Antibody mutations against a Burkholderia fimbrial-type adhesion domain

The target is a fimbrial-type adhesion domain-containing protein from the Burkholderia cepacia complex.

Target sequence: MNVYATLSDVANQANEGTILSALPGSTSRGIGLQIYRQGSETPLHFGPDSAVKGNKNQWLAGTVTDASLSIPLVARYVKTAETFTPGSLDAGATFTFSYQ

Starting antibody Fv, numbered sequentially along each chain: VH: QVQLQQSDAELVKPGASVKISCKASGYISTSSNMHWVKQKPEQGLEWIGYIAISLGYTKYNEKFKGKATLTADKSSSTAYMQLNSLTSEDSAVYFCKMGGYAYWGQGTTLTVSS VL: DIVMTQSQKFMSTSLGNRVSVTCKASQNVRDRLAWFQQKPGQSPKTLIYSASSRHSGVPDRFTGSGSGTDFTLTINNVQSEDLAEYFCQQDYTGPPTFGGGTKLEIK

The two are predicted to dock like this:
Amino acid sequence: MNVYATLSDVANQANEGTILSALPGSTSRGIGLQIYRQGSETPLHFGPDSAVKGNKNQWLAGTVTDASLSIPLVARYVKTAETFTPGSLDAGATFTFSYQ
Amino acid sequence: QVQLQQSDAELVKPGASVKISCKASGYISTSSNMHWVKQKPEQGLEWIGYIAISLGYTKYNEKFKGKATLTADKSSSTAYMQLNSLTSEDSAVYFCKMGGYAYWGQGTTLTVSS
Amino acid sequence: DIVMTQSQKFMSTSLGNRVSVTCKASQNVRDRLAWFQQKPGQSPKTLIYSASSRHSGVPDRFTGSGSGTDFTLTINNVQSEDLAEYFCQQDYTGPPTFGGGTKLEIK
């Protein structure tokens, strides 16, 4: 059984790009977060908060042939177009799984 | 399968508060946002807000700020909506939903009667 | 807020016919448009998401089309169990908003 996943930007569920929106209370500017699968050079795209089969930017997370499924991810900072202002950056994403 | 089980119907007096629960069960219960929707006869459906259960982050429809408070218990996969200062305008059926558009609770009827 | 308009409040048809339920958004919502079916006394059920994608278990006779501001739910070969109210919803910007609904009656 294949497990598919979609990441949704908690602060902006319409975000289908690769950079998470800052949550309220963040003080930094000009910096954002991208999420990568471990070993990938391409950041994941966010999609709608939906478990439907074929949801936008849904990706194969793995196959349930093992006792458990590990989904290693890496978060990286990225410079955005805004002038950089040091500070805190708070952001979040949720997973939605589809079993296919 | 994900199933959403809501708490039972409530009959309450104006000015009181009520807390409606929505328990998620199934394979994906802790990693999704829980949304809340109000339905009144003849007035249609209104989105109240959501809570990201694992993070506790909430986002509200401006219309419901101060009226509704969303909380969650991650360990039990249960979301809660508290409605304050109840009036007859709050009489409605309230739904939770999860996985975007995929899973709806059975609805909780709230009747506010003097 | 984005206003979602379903101009037909009631529609009447016969078994086997084709009907189209329309939904107009007050501004561009891309394809962030869903369709729900609600039978009396029941919770809504999702039919279509992302304007044209059928939810799991939804019969092929339900199709969604459109993008931007004009959207259509088409029900082919209408069956007796299709007696329901149909709502559109956008979740592109601002609070998600719903259309006023279209009640489908079967003669």

Every structure and outcome here is predicted by a model, and none is measured.

Q: What does heavy-chain L55Y+G100N with light-chain T93S do to the starting design?

A: The mutant ranks lower. It enlarges a CDR-H2 side chain, adds an amide to CDR-H3 and removes a methyl group from CDR-L3. Neither design is placed reliably on the target, so contacts cannot explain the drop.

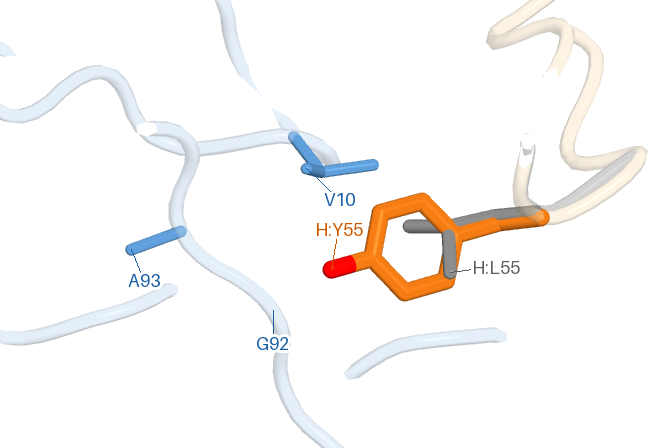
Heavy-chain L55Y near target Val10, Gly92 and Ala93, with the old binder overlaid on the new pose, the old side chain gray, the new one orange and the target's residues blue. The close-ups each come from a single predicted structure, whose polar contacts are dashed; the text follows the consensus of the predictions, so the two can differ.

Q: What if the starting design takes heavy-chain N33S+L55Y?

A: This pair is computed to be unfavorable. Serine shortens a polar side chain in CDR-H1, and tyrosine offers a ring in CDR-H2, but the binding position remains too uncertain to interpret.

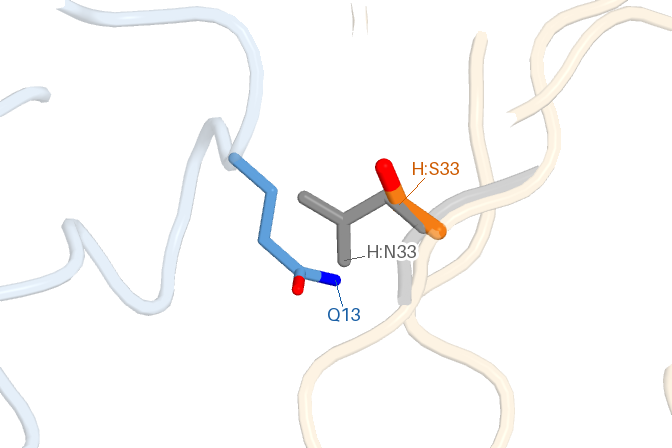
Heavy-chain N33S near target Gln13, with the old binder overlaid on the new pose.

Q: How does heavy-chain Y50L+G100E fare?

A: It ranks below the starting design, which remains the best design so far. CDR-H2 gives up an aromatic ring and hydroxyl, while CDR-H3 trades a flexible glycine for a negative charge. Again, there is no dependable interface to explain the result.

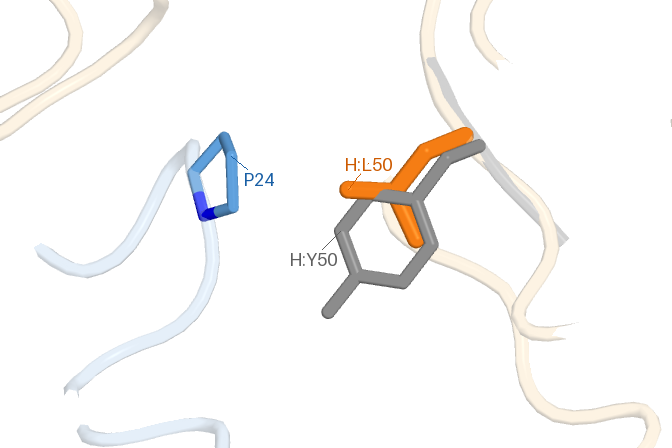
Heavy-chain Y50L near target Pro24, with the old binder overlaid on the new pose.

Q: What happens with heavy-chain L55Y+G100N+A102D?

A: The mutant ranks higher and becomes the best design so far. An interface now takes shape. Heavy-chain Tyr55 rests against target Val10 and Gly92, and heavy-chain Asn100 lies along target Asp49, joined by a hydrogen bond between their backbones. Heavy-chain Asp102 hydrogen-bonds to target Ser50 and the backbone of Ala51.

A carboxylate suits hydroxyl and backbone NH donors, which alanine's methyl group cannot engage. That makes A102D a plausible contributor, but it is not isolated, since the earlier mutant with L55Y+G100N also carried light-chain T93S.

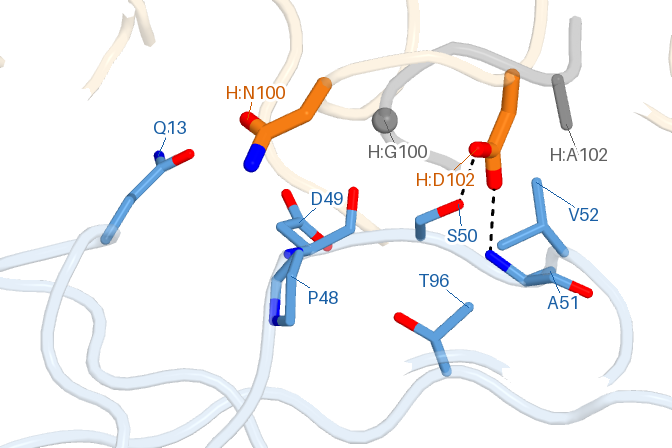
Heavy-chain A102D and G100N beside target Gln13, Pro48 to Val52, and Thr96.

Q: On that new design, what comes of heavy-chain N33S with light-chain H55Y?

A: The combination ranks much lower. Heavy-chain Asn33 had touched target Asp49 and hydrogen-bonded to it through the backbone, while light-chain His55 lay against target Val52. The mutant has no reliable placement, and the old contacts do not reveal which mutation is responsible.

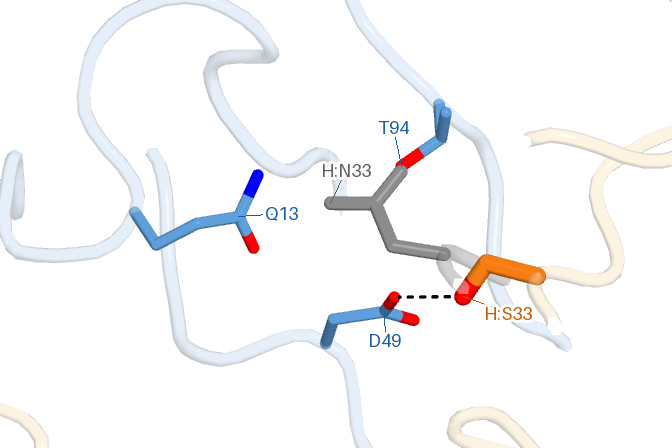
Heavy-chain N33S beside target Gln13, Asp49 and Thr94.

Q: Suppose light-chain H55Y+T93S comes with heavy-chain A52V. What then?

A: This set is computed to be favorable, and all three mutations are kept. Light-chain Tyr55 meets target Val52 as histidine did, and its larger ring may cover that nonpolar side chain better. Heavy-chain Val52 brushes target Val10 and Thr94, where alanine had no consistent contact. Light-chain position 93 has no lasting contact before or after.

Elsewhere, heavy-chain Ser31 gains a hydrogen bond to target Asp49 and heavy-chain Asn33 gains one to target Gln13, while light-chain Tyr49 loses its bond to the backbone of target Lys53. The benefit may come from a small shift of the whole interface.

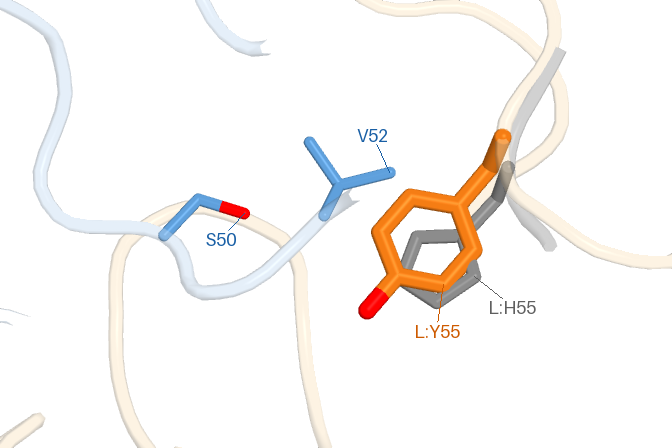
Light-chain H55Y beside target Ser50 and Val52.

Q: How does the interface respond to heavy-chain T30W with light-chain R32S+Y49Q?

A: The mutant falls far lower in rank, and its placement becomes uncertain. Heavy-chain Thr30 had touched target Phe97 and hydrogen-bonded to its backbone. Light-chain Arg32 had a salt bridge to target Glu16, a hydrogen bond to the Gln13 backbone and contact with Ala14. Light-chain Tyr49 lay against target Val52. Serine lacks arginine's reach and charge, glutamine lacks the ring, and tryptophan may crowd the target strand, so any of them could contribute.

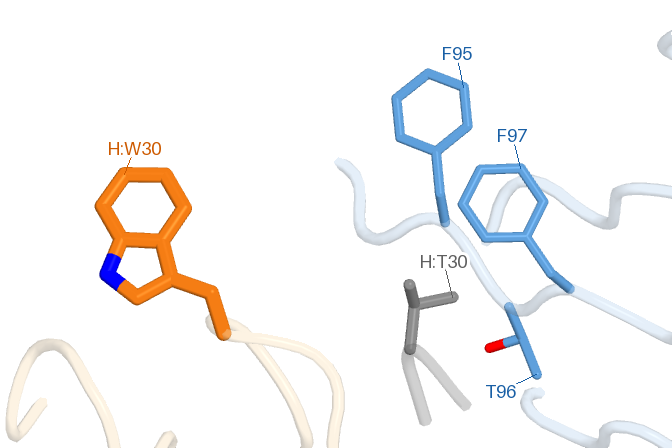
Heavy-chain T30W, overlaid on the earlier pose, beside target Phe95, Thr96 and Phe97.

Q: What about heavy-chain I28T+N33S?

A: The pair ranks much higher and gives the new best design so far. Heavy-chain Thr28 grazes target Tyr99, where isoleucine had no regular contact. Heavy-chain Ser33 keeps asparagine's hydrogen bonds to target Gln13 and Asp49 and also bonds to Asp49 through its own backbone. Heavy-chain His35 and Asn100 now hydrogen-bond to target Gln13, and heavy-chain Tyr57 reaches target Ala11, although heavy-chain Ser31 loses its bond to target Asp49.

The shorter serine may let neighboring polar groups close around target Gln13. Yet N33S also appears in two mutants that rank lower, so any benefit seems to depend on the surrounding sequence, and I28T may share the credit.

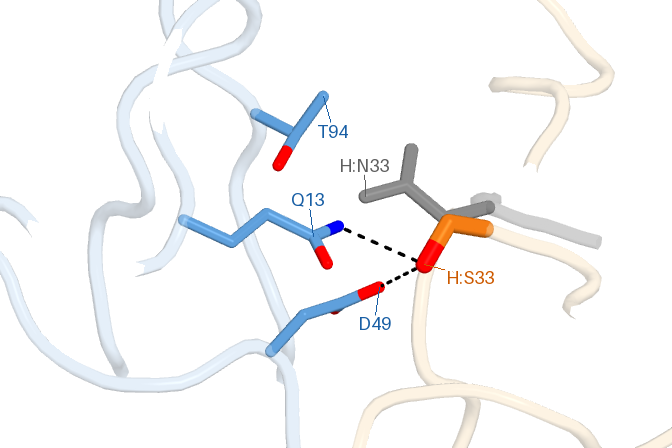
Heavy-chain N33S beside target Gln13, Asp49 and Thr94.

Q: Starting from there, what is the effect of heavy-chain S29G+Y101K?

A: It is computed to be strongly unfavorable, leaving no trustworthy arrangement of the complex. Heavy-chain Ser29 had only glancing contact with target Ala51 and Phe97 to Tyr99, whereas heavy-chain Tyr101 sat against target Pro48 and Ser50. Aromatic rings stack well on proline, and a flexible, charged lysine is probably a poor substitute. Glycine may also loosen CDR-H1.

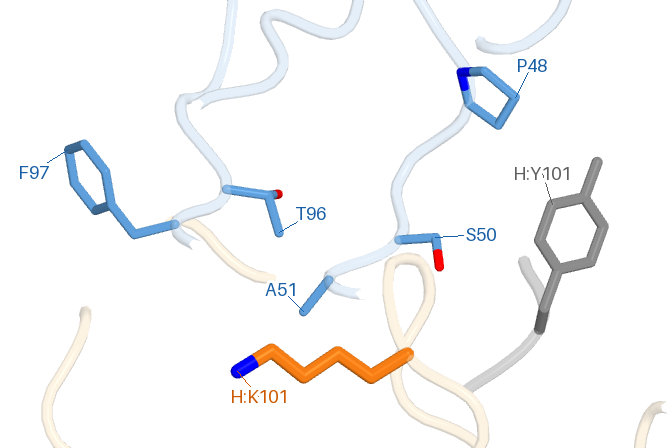
Heavy-chain Y101K, overlaid on the earlier pose, near target Pro48, Ser50, Ala51, Thr96 and Phe97.

Q: Where does heavy-chain S29F+T30I+V52A land?

A: It ranks far below the best design so far, and the model cannot settle on a placement. All three original residues touched the target lightly: heavy-chain Ser29 and Thr30 near target Ala51 and Phe97, and heavy-chain Val52 at target Val10 and Thr94. Such slight contacts explain little. Larger nonpolar side chains may distort CDR-H1, and V52A also reverses a mutation from a favorable set.

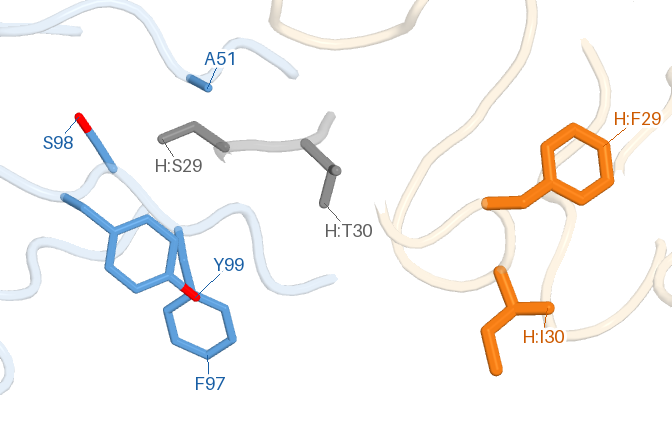
Heavy-chain S29F and T30I, overlaid on the earlier pose, near target Ala51, Phe97, Ser98 and Tyr99.

Q: And heavy-chain S29I+S31Y+Y101T?

A: These mutations are computed to be very unfavorable, and the binding position is no longer defined. Heavy-chain Ser29 skimmed the target's C-terminal strand, and heavy-chain Ser31 nestled against target Asp49, so bulkier replacements may not fit. At heavy-chain position 101, threonine keeps a hydroxyl but gives up the ring that covered target Pro48 and Ser50.

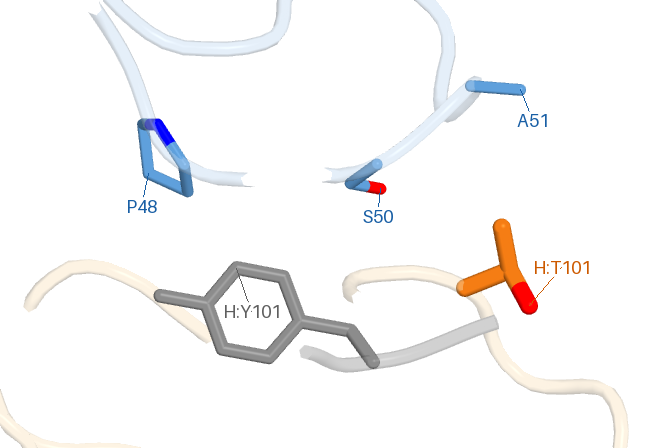
Heavy-chain Y101T, overlaid on the earlier pose, beside target Pro48, Ser50 and Ala51.

Q: What follows from heavy-chain Y50F with light-chain S50T+Y55I?

A: The ranking is much lower, with no dependable complex. Heavy-chain Tyr50 had leaned on target Gln13 and hydrogen-bonded to the backbone of Val10, and phenylalanine has no hydroxyl for such a bond. Light-chain Ile55 replaces the ring beside target Val52 with a branched side chain, while light-chain Ser50 had only brushed target Lys56. The missing hydroxyl is a reasonable suspect, though it is not tested alone.

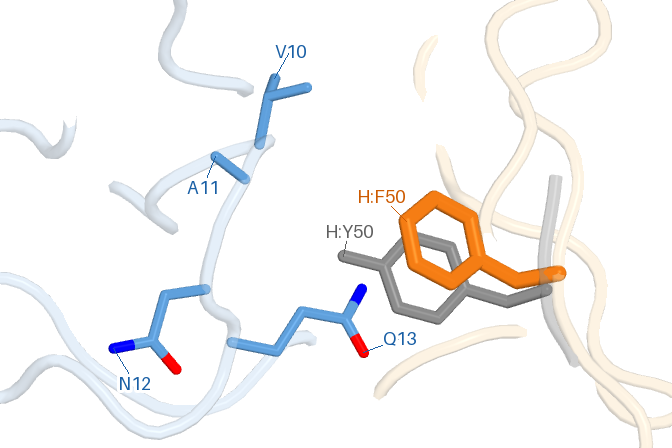
Heavy-chain Y50F, overlaid on the earlier pose, beside target Val10, Ala11, Asn12 and Gln13.

Q: How does the design take heavy-chain S29G+S33W+Y101G?

A: The mutant ranks far lower and cannot be positioned with confidence. Heavy-chain Ser33 had bridged target Gln13 and Asp49 with hydrogen bonds, in a space that is probably too tight for tryptophan. Y101G removes the side chain lying on target Pro48 and Ser50, and the two glycines may make their loops more mobile.

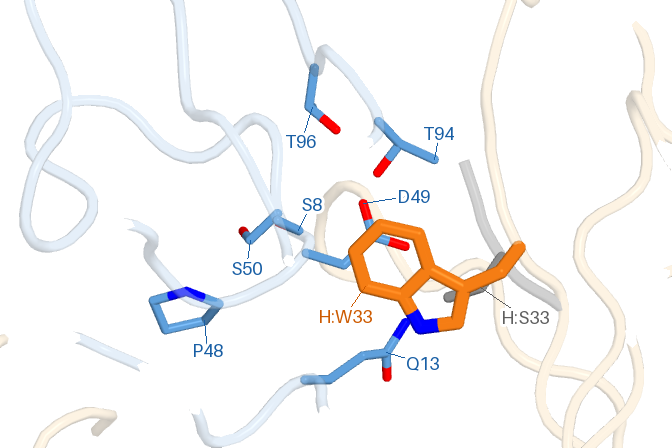
Heavy-chain S33W, overlaid on the earlier pose, among target Ser8, Gln13, Pro48, Asp49, Ser50, Thr94 and Thr96.

Q: What does heavy-chain S31R+N100E with light-chain Y49I bring?

A: The change is computed to be highly unfavorable, and the predicted docking becomes unreliable. Arginine in place of heavy-chain Ser31 could in principle pair with target Asp49, but may lack the room. Heavy-chain Asn100 had hydrogen-bonded to target Gln13 and the Asp49 backbone, and glutamate would lose the amide donor and bring a like charge near Asp49. Isoleucine at light-chain position 49 lacks the tyrosine ring that met target Val52 and the hydroxyl suited to the Lys53 backbone, a bond regained in the best design so far.

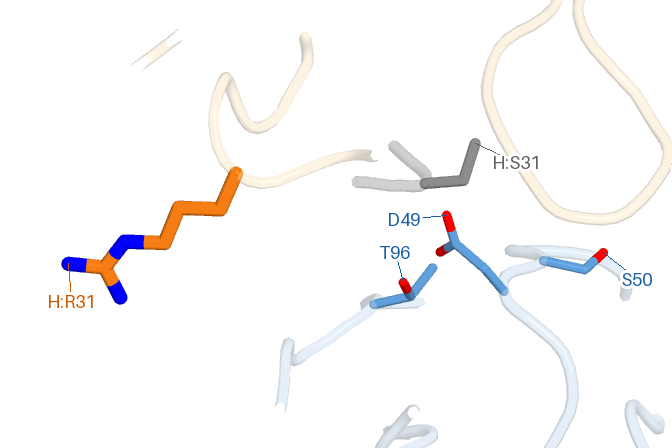
Heavy-chain S31R, overlaid on the earlier pose, beside target Asp49, Ser50 and Thr96.

Q: What is the result of heavy-chain Y50I+Y57D+Y101F?

A: This mutant ranks much lower, with its placement unresolved. Heavy-chain Tyr57 had covered target Val10, Ala11, Leu23 and Pro24, a nonpolar patch that should suit aspartate poorly. Y50I removes the hydrogen bond to the target Val10 backbone and the ring beside target Gln13. Y101F keeps a ring for target Pro48, but its own effect cannot be separated from the others.

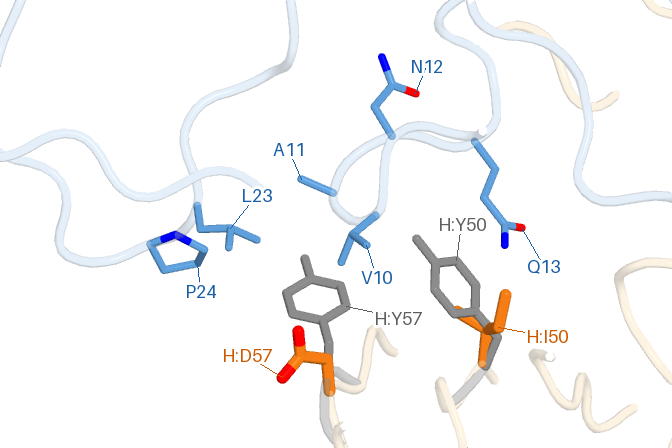
Heavy-chain Y57D and Y50I, overlaid on the earlier pose, near target Val10 to Gln13, Leu23 and Pro24.

Q: How does heavy-chain S33F+V52Y compare?

A: It ranks far lower, although its contacts can still be read. Heavy-chain Phe33 presses against target Val10, Gln13, Asp49 and Thr94 but loses serine's hydrogen bonds. Heavy-chain Tyr52 meets target Val10 and Thr94 more fully than valine did. Meanwhile, heavy-chain Tyr55 loses contact with target Val10, and light-chain Arg32 with target Pro48. The added bulk appears to displace neighbors without making up for the lost polar bonds.

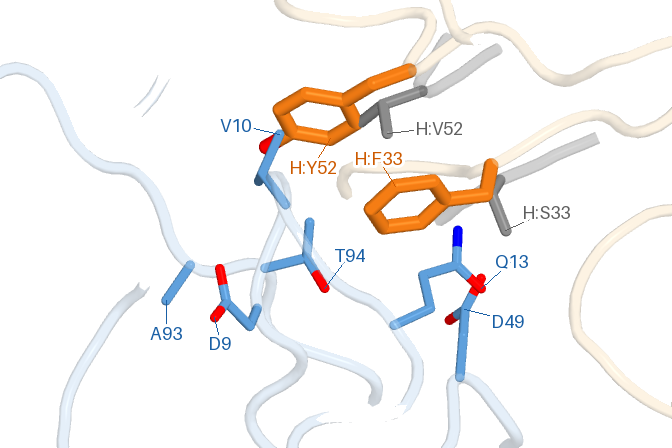
Heavy-chain S33F and V52Y among target Asp9, Val10, Gln13, Asp49, Ala93 and Thr94.

Q: What about heavy-chain Y55H+D102H with light-chain Y92R?

A: The set is computed to be strongly unfavorable, and no clear binding position survives. Histidine offers target Val10 and Leu23 a smaller, more polar ring than heavy-chain Tyr55 did. It is also unlikely to reproduce the hydrogen bonds from heavy-chain Asp102 to target Ser50 and the Ala51 backbone. Light-chain Tyr92 only grazed target Ala14, so its contacts say little about Y92R.

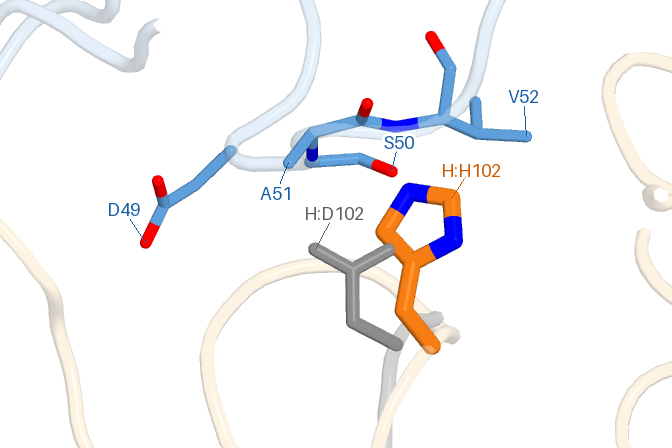
Heavy-chain D102H, overlaid on the earlier pose, beside target Asp49, Ser50, Ala51 and Val52.

The best design overall carries heavy-chain I28T+N33S+A52V+L55Y+G100N+A102D and light-chain H55Y+T93S. It ranks far higher than the starting design and has a confidently predicted interface.

Final sequence: VH: QVQLQQSDAELVKPGASVKISCKASGYTSTSSSMHWVKQKPEQGLEWIGYIVISYGYTKYNEKFKGKATLTADKSSSTAYMQLNSLTSEDSAVYFCKMGNYDYWGQGTTLTVSS VL: DIVMTQSQKFMSTSLGNRVSVTCKASQNVRDRLAWFQQKPGQSPKTLIYSASSRYSGVPDRFTGSGSGTDFTLTINNVQSEDLAEYFCQQDYSGPPTFGGGTKLEIK

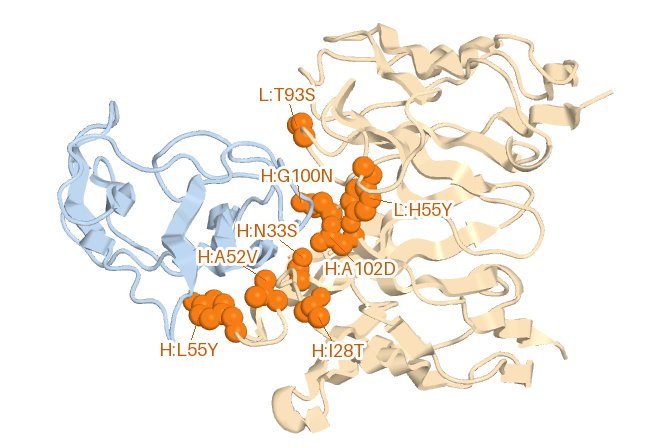
The whole final complex, with the target pale blue, the binder pale orange and the side chains that differ from the start as orange spheres.

What does this target want from a binder? The predictions favor a compact polar center around target Gln13 and Asp49, supplied by heavy-chain Ser31, Ser32, Ser33, His35 and Asn100. Heavy-chain Ser32 also reaches the target strand at Thr94 and Phe95, and heavy-chain Asp102 provides hydrogen-bond acceptors for target Ser50 and Ala51.

Around that center, they favor tyrosines. Heavy-chain Tyr55 and Tyr57 cover the nonpolar patch at target Val10 and Leu23, heavy-chain Tyr101 lies on target Pro48, and light-chain Tyr49 and Tyr55 meet target Val52. Heavy-chain Tyr50 and Lys59 hydrogen-bond to the target backbone at Val10 and Ala11, respectively. At the edge, light-chain Arg32 pairs with target Glu16, and light-chain Asp31 with target Lys56, despite also lying close to Glu16.

The predictions disfavor bulky replacements at heavy-chain positions 29 to 33, an acid at heavy-chain position 100, and loss of the contacting tyrosines, heavy-chain Asp102 or light-chain Arg32. Every mutant combines mutations, so these preferences are inferences, best applied with the neighboring residues in mind.